User: A phenylalanine on one helix of this Acetobacteraceae NUDIX hydrolase offers an aromatic surface amid charged neighbours. How does a 77-residue minibinder meet it?

Target: MQDKRQRPGGQQFAALPFAEVEGEVRVLLVTSRETRRWVLPKGWAEEGLAPAELAAKEAFEEAGVLGRAAPRSIGSYRYRKRLKTGQELSCEVGVYPLQVEQLLGDWPEAHQRERRWFSPAQAAAQVQEDDLAALLRNLPELPPGA

Starting binder: EYEKDYFSFKLKSKNKSVGYAKYKKNGKTYWLQFLPNGLIFFYPKDASKEDIKEVLDFFGKKFPGLDASELKKYLKR

This is the structural model for those sequences.
Amino acid sequence: MQDKRQRPGGQQFAALPFAEVEGEVRVLLVTSRETRRWVLPKGWAEEGLAPAELAAKEAFEEAGVLGRAAPRSIGSYRYRKRLKTGQELSCEVGVYPLQVEQLLGDWPEAHQRERRWFSPAQAAAQVQEDDLAALLRNLPELPPGA
Amino acid sequence: EYEKDYFSFKLKSKNKSVGYAKYKKNGKTYWLQFLPNGLIFFYPKDASKEDIKEVLDFFGKKFPGLDASELKKYLKR
């Protein structure tokens, strides 16, 4: 068995789907599949995909979001992910703003996920990771996608 | 079987637009997601290679500017 203390973690990328409503930013979260907690859409880094492309992929698949992801992250957060083997990894998640252009009514994971708009403060109150909550409370100017 | 109007918007626009298409066969739904740089994602990722080929061939005939062959690496997802 591997040493359970510190191990190299995995790299994930998340979208932060956003829109402006009457001059105010809203962000979109989805529920996780197993624990039904509010999270960002995210997935593992993939060779041959830029992080922003991966973020756009996960936003579409998990949240039914079609939009433009920014090429640079606005921050990152960490969490511990339990694999199907029972092994836990410390994962770093780079966060890429994604300007929402459309929400689909039917999307790949529609039957497995809820999605909801939040103010940044409300989103910060919903997520479990303290560093993600801090990022959400202190969002920089969100750039348009490329 | 697909959202023609949205997909048409992408093909007619020279702006870097995003888009998608939906294809339904035998009660199963497949999606294509188009990124502004021409990258295409296919869903669900567990679709059979035969079904993926059929869907991509269908959309290739409908939209000649669509070059899914350059992005076939994502077909194995």

Advisor: That residue is the target's Phe60, and the binder's strands cover it with Tyr20, Trp31, Gln33 and Tyr43. All structures and binding effects here are computed, not measured. Each round is compared with the reference, the best design so far.

User: What does Lys22Ile + Leu32Lys + Leu35Tyr do to the binder?

Advisor: Predicted binding is much weaker. Lys22 originally forms a salt bridge with the target's Asp106, and Leu35 rests on its Glu53. The variant has no reliable pose, so the cause is unclear.

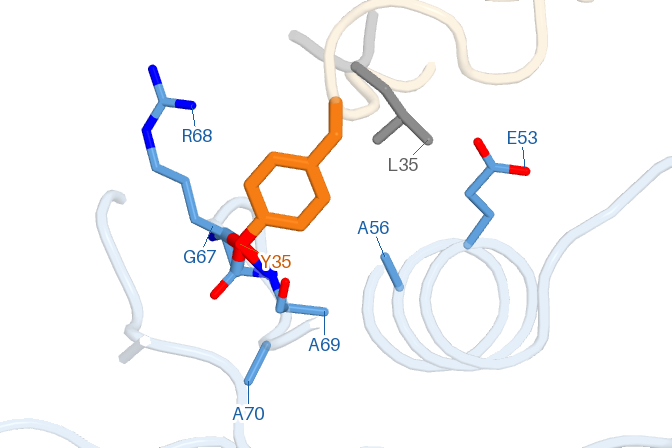
Leu35Tyr near the target's Glu53, Ala56 and Arg68, with the old side chain gray, the new one orange and target residues blue. Only one of the repeated predictions is pictured each time, with dashes for its possible hydrogen bonds; the description keeps to bonds found in a majority of the models.

User: And Glu3Asp + Gly19Ala + Lys45Leu?

Advisor: Predicted affinity is lower. Leu45 removes a positive charge near the target's Lys57, which might be expected to help, but makes no lasting contact. The binder's Lys16 also loses its backbone hydrogen bond to the target's Arg68.

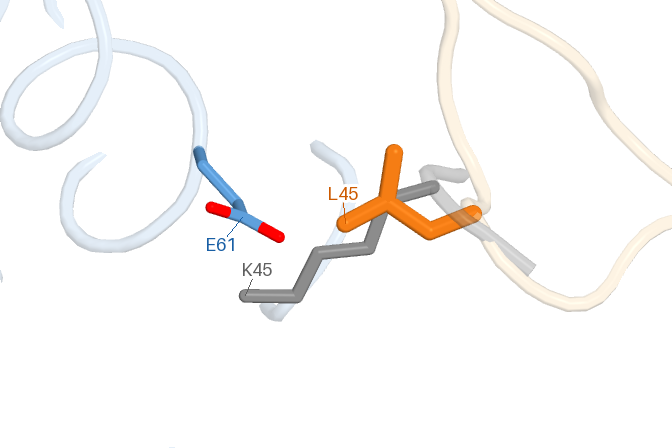
Lys45Leu beside the target's Glu61.

User: What about Glu3Ile + Tyr20Phe + Tyr43Trp?

Advisor: The modelled interaction gets weaker. Phe20 keeps the target's Phe60 and Leu104 but drops Leu66. Trp43 gains a hydrogen bond to the target's Glu61 while giving up tyrosine's bond to the Lys57 backbone and its packing on Pro108. The bigger ring may fit less well.

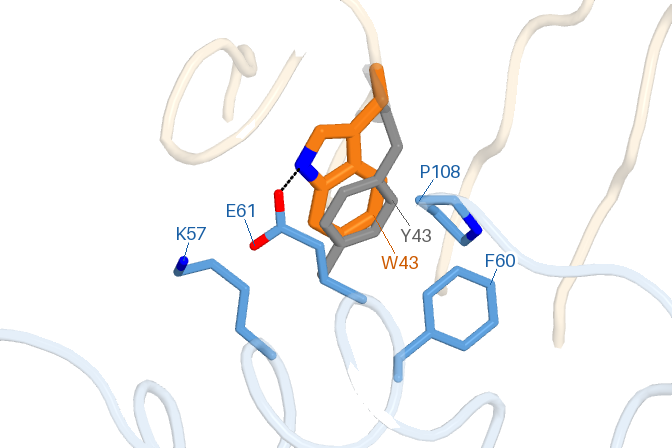
Tyr43Trp with the target's Lys57, Phe60, Glu61 and Pro108.

User: How does Tyr20Val + Tyr74Ile fare?

Advisor: Predicted binding is about the same, and the reference stays. Valine still reaches the target's Phe60, Leu66 and Leu104, suggesting that this greasy patch needs no ring. The hydrogen bonds from the binder's Lys16 and Tyr43 disappear at little apparent cost.

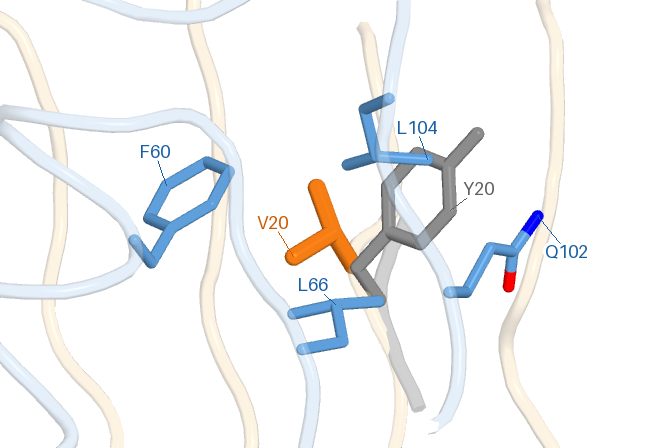
Tyr20Val against the target's Phe60, Leu66 and Leu104.

User: What happens with Tyr23Lys + Ile52Leu?

Advisor: Predicted affinity is higher, making this the reference. The contacts don't explain it: neither position steadily touches the target, and the binder's Lys22 even loses its salt bridge.

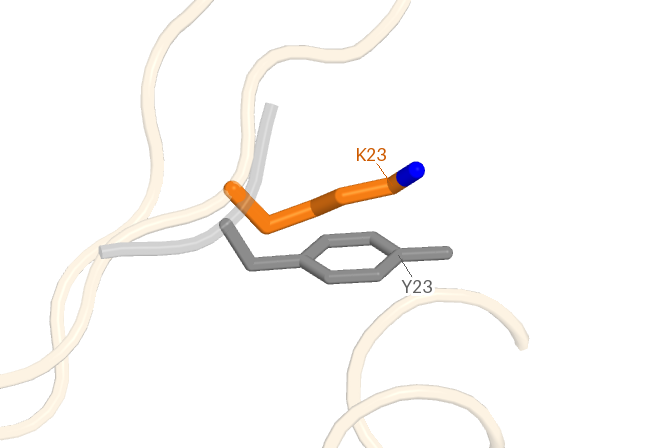
Tyr23Lys, with no target residue close enough to draw.

User: Asp5Gly + Phe41Trp?

Advisor: Predicted binding becomes far weaker, with no dependable pose. Phe41 lies against the target's Leu49 and Lys57 in the reference. Tryptophan may be too bulky there, though glycine's flexibility could also matter.

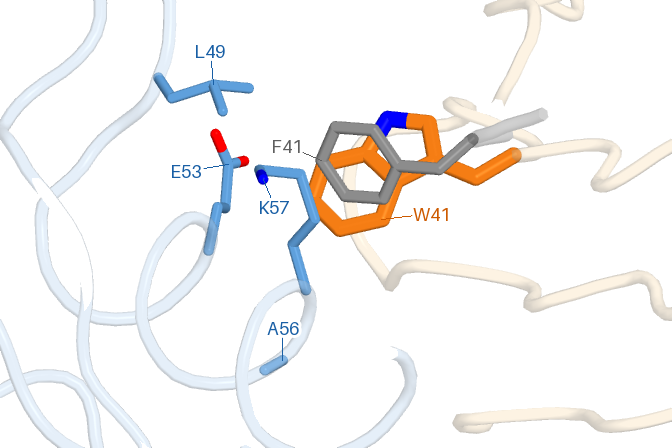
Phe41Trp near the target's Leu49, Glu53, Ala56 and Lys57.

User: What about Phe41Gln + Tyr43Ile?

Advisor: The modelled interaction gets much weaker. Gln41 loses the target's Leu49, and Ile43 loses Lys57 and Pro108. The binder's Leu35 and Leu39 also leave the target's Glu53. The two rings probably cover this surface better than their replacements can.

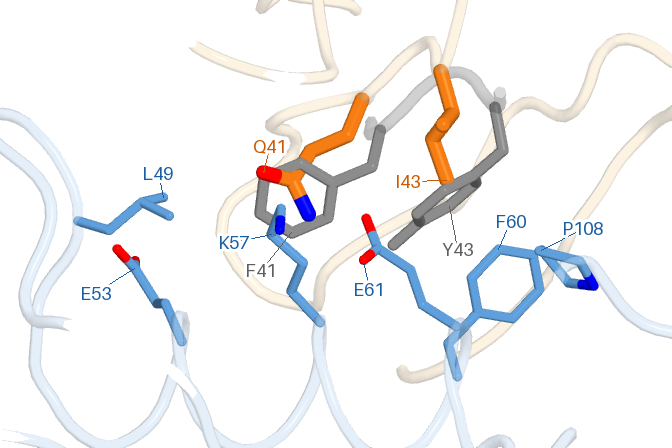
Phe41Gln + Tyr43Ile facing the target's Leu49, Lys57, Phe60 and Glu61.

User: And Asp5Glu + Lys22Ile?

Advisor: Predicted affinity is far lower. Ile22 lacks lysine's faint contact with the target's Asp106, and the binder shifts. Its Tyr20 leaves the target's Phe60 and Leu66, a loss that new contacts with Gln102, Leu104 and Asp106 apparently cannot offset.

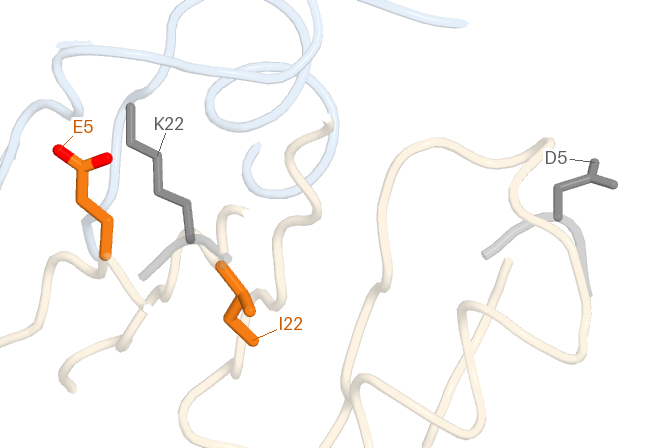
Asp5Glu + Lys22Ile, with the old binder laid onto the new pose and no target residue close enough to draw.

User: What comes of Tyr6Asp + Gln33Val + Lys45Asn?

Advisor: Much weaker predicted binding, and no trustworthy pose. In the reference, Tyr6 leans on the target's Glu46 and Lys57, while Gln33 lies on Phe60 and hydrogen-bonds to the Ala56 backbone. Valine's side chain cannot make that bond, though any of the substitutions could be responsible.

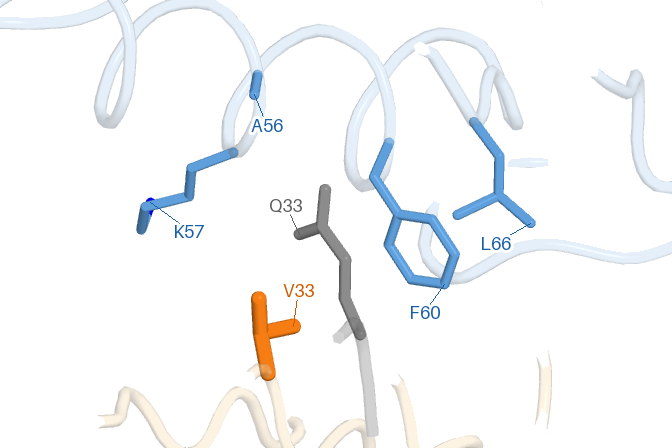
Gln33Val laid onto the earlier pose, near the target's Ala56 and Phe60.

User: Tyr2Phe + Pro36Lys?

Advisor: Predicted affinity is essentially unchanged, so neither is kept. Phe2 makes no steady contact. Lys36 rests on the target's Arg68 as proline does, although the binder's Val18 slips off it.

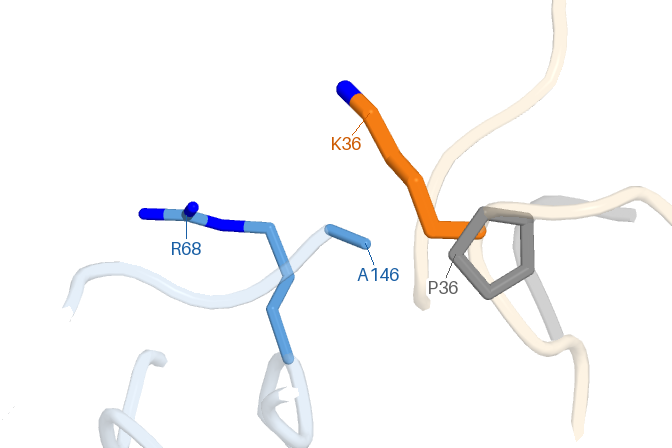
Pro36Lys beside the target's Arg68 and Ala146.

User: How about Lys16Gln + Val18Tyr?

Advisor: The modelled interaction gets weaker. Gln16 loses a glancing contact with the target's Arg68, while Tyr18 keeps Arg68 and adds Gly67. These small changes offer no clear explanation.

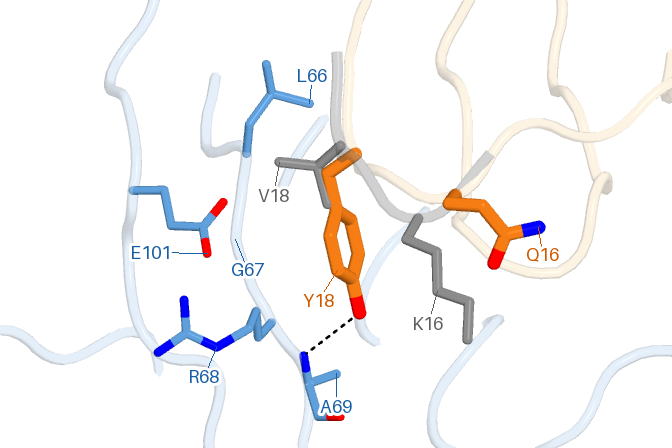
Lys16Gln + Val18Tyr near the target's Leu66, Gly67 and Arg68.

User: What does Lys22Ile + Gln33Asn do?

Advisor: Predicted binding is much weaker. Asn33 still touches the target's Phe60 but, one carbon shorter, misses the Ala56 backbone. The binder's Tyr20 again leaves Phe60 and Leu66. That also happens with Asp5Glu + Lys22Ile, which points toward Ile22, though it is never changed alone.

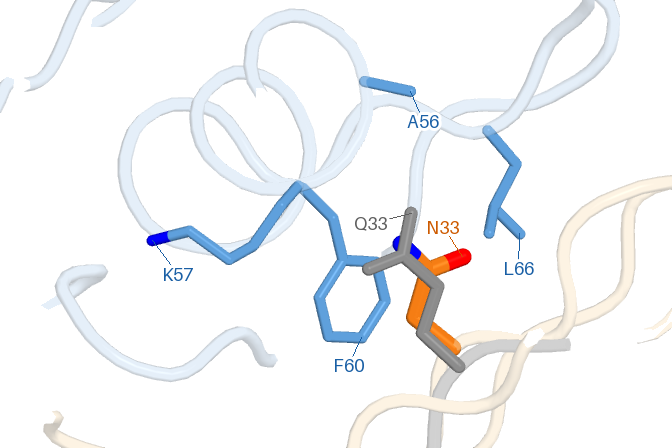
Gln33Asn with the target's Ala56, Lys57, Phe60 and Leu66.

User: And Asp5Glu + Ser17Lys?

Advisor: The modelled interaction gets stronger, and both join the reference. Glu5 makes no steady contact, and Lys17 only grazes the target's Arg68, as serine does. The binder's Lys22 regains its salt bridge with the target's Asp106, so the benefit may be indirect.

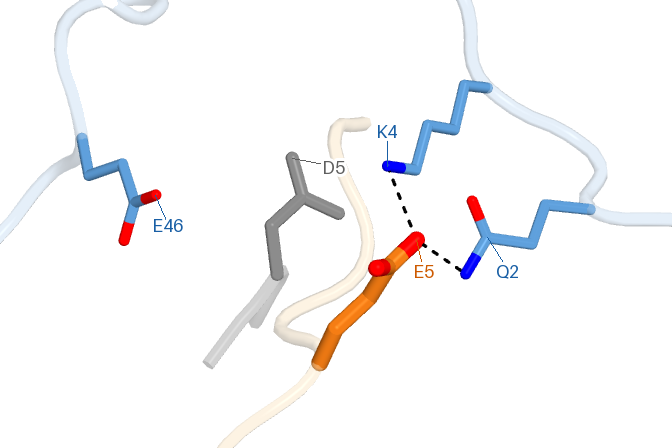
Asp5Glu near the target's Gln2, Lys4 and Glu46.

User: What about Leu32Met + Phe41Glu?

Advisor: Predicted affinity is much lower. Met32 no longer brushes the target's Phe60. Glu41 gives up the target's Leu49 and brings a negative charge near Glu46, a likely repulsion. The pose shifts, and the binder's Gln33 loses its hydrogen bond.

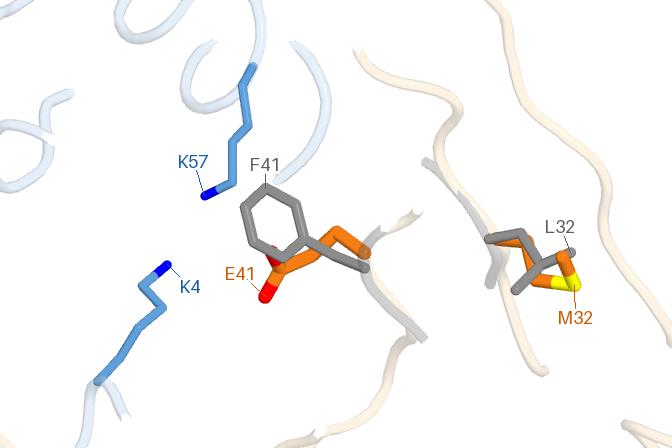
Leu32Met + Phe41Glu near the target's Lys4 and Lys57, with the old binder laid onto the new pose.

User: Tyr6Met + Tyr43Asp?

Advisor: Predicted binding is weaker. Met6 keeps the target's Lys57 but loses tyrosine's hydrogen bond and packing with Glu46. Asp43 abandons the target's Phe60, Glu61 and Pro108, plausibly because a short acid suits neither nonpolar rings nor another acid.

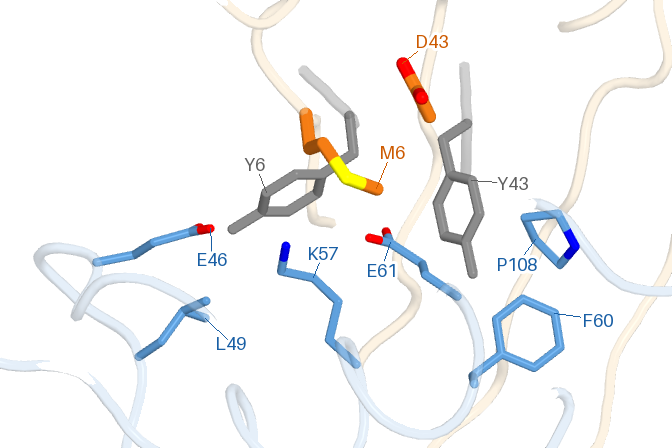
Tyr6Met + Tyr43Asp with the target's Glu46, Lys57, Phe60 and Glu61.

User: How does Lys17Phe + Gln33Arg fare?

Advisor: The modelled interaction gets far weaker. Phe17 loses touch with the target's Arg68, and Arg33 stays on Phe60 without bonding to Ala56. The binder shifts, pulling its Leu35 off the target's Glu53. Glutamine's length and amide may be what position 33 needs.

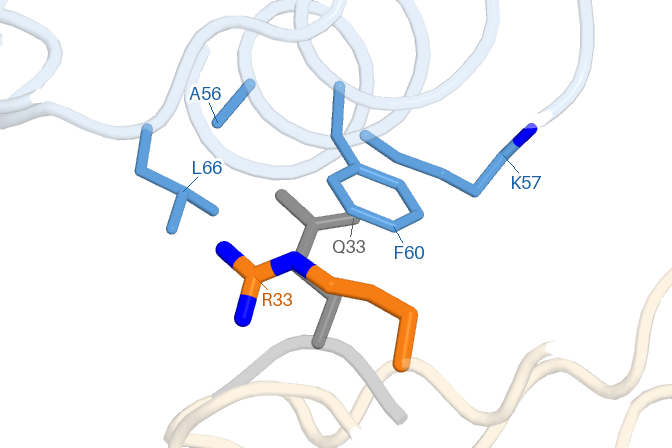
Lys17Phe + Gln33Arg, shown at position 33 beside the target's Ala56 and Phe60.

User: What happens with Tyr2Phe + Glu3Arg + Asn37Gln?

Advisor: Predicted binding is stronger, and this becomes the reference. The pose shifts, and the binder's N-terminal loop engages. Phe2 lies on the target's Arg33 and Glu34, with a backbone hydrogen bond to Arg33. Arg3 makes a backbone bond with the target's Gln112, despite the like charge of nearby Lys84. Gln37 trades a hydrogen bond to the target's Glu53 for packing.

The binder's unchanged Lys4 also gains salt bridges with the target's Glu58 and Glu61. No substitution can take sole credit, and Tyr2Phe brings no gain in its earlier pairing.

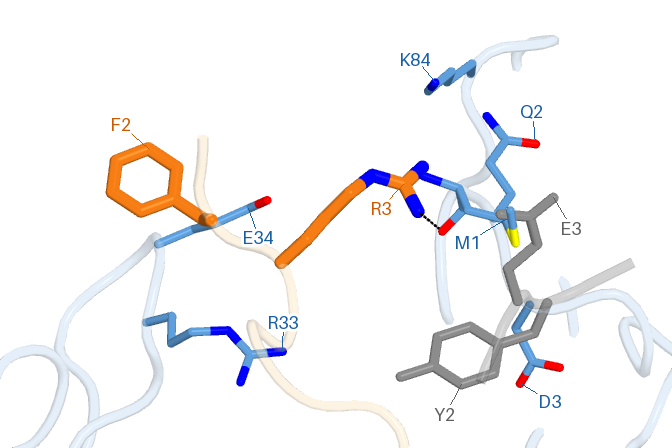
Tyr2Phe + Glu3Arg near the target's Arg33, Glu34 and Lys84, with the old binder laid onto the new pose.

User: And Arg3Glu + Lys4Arg + Ser8Pro?

Advisor: Predicted affinity is far lower. Glu3 loses the bond to the target's Gln112. Arg4 keeps salt bridges with the target's Glu61 and Glu109 but misses Glu58 and approaches the positive Lys57. Proline may distort the binder's first strand, where Lys10 loses its hydrogen bond to the target's Gly48 as the pose moves.

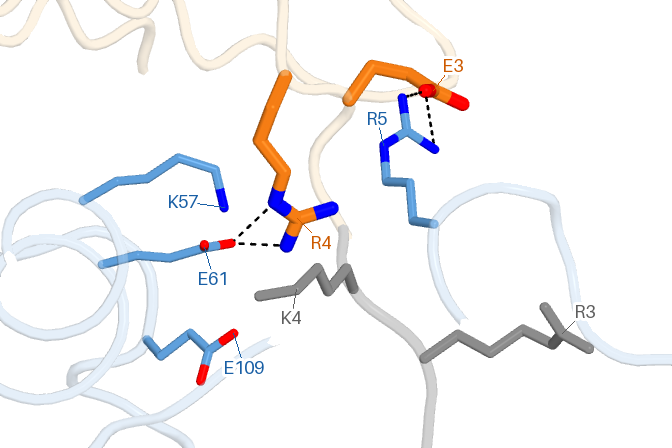
Arg3Glu + Lys4Arg near the target's Lys57, Glu61 and Glu109, with the old binder laid onto the new pose.

User: Which design is best overall?

Advisor: The one carrying Tyr2Phe + Glu3Arg + Asp5Glu + Ser17Lys + Tyr23Lys + Asn37Gln + Ile52Leu. Its predicted binding is much stronger than the start's, with a confidently modelled interface.

Final binder: EFRKEYFSFKLKSKNKKVGYAKKKKNGKTYWLQFLPQGLIFFYPKDASKEDLKEVLDFFGKKFPGLDASELKKYLKR

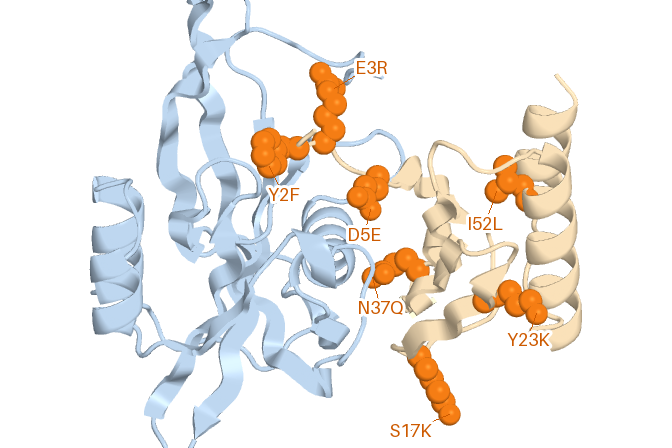
The final complex, with the target pale blue, the binder pale orange and the side chains that differ from the start as orange spheres.

User: What does this target want from a binder?

Advisor: The predictions favor nonpolar cover over the target's Phe60, Leu66, Leu104 and Pro108, supplied by the binder's Trp31 and Tyr20, where valine also serves. They favor glutamine at binder position 33, reaching the target's Ala56 backbone. The target's Lys57 and Glu61 take hydrophobic and aromatic packing, from the binder's Phe41 and Tyr43 in earlier poses and from Ile40 and Phe42 in the final one.

Around this core, the predictions favor lysines facing acids: the binder's Lys4 at the target's Glu58, Glu61 and Glu109, Lys10 at Glu53, and Lys22 at Asp106. The binder's Phe2 and Arg3 add backbone hydrogen bonds.

Avoid isoleucine at binder position 22, replacing Gln33, and enlarging, shrinking or charging the rings at 41 and 43. Each caution is an inference, since these substitutions always come with others.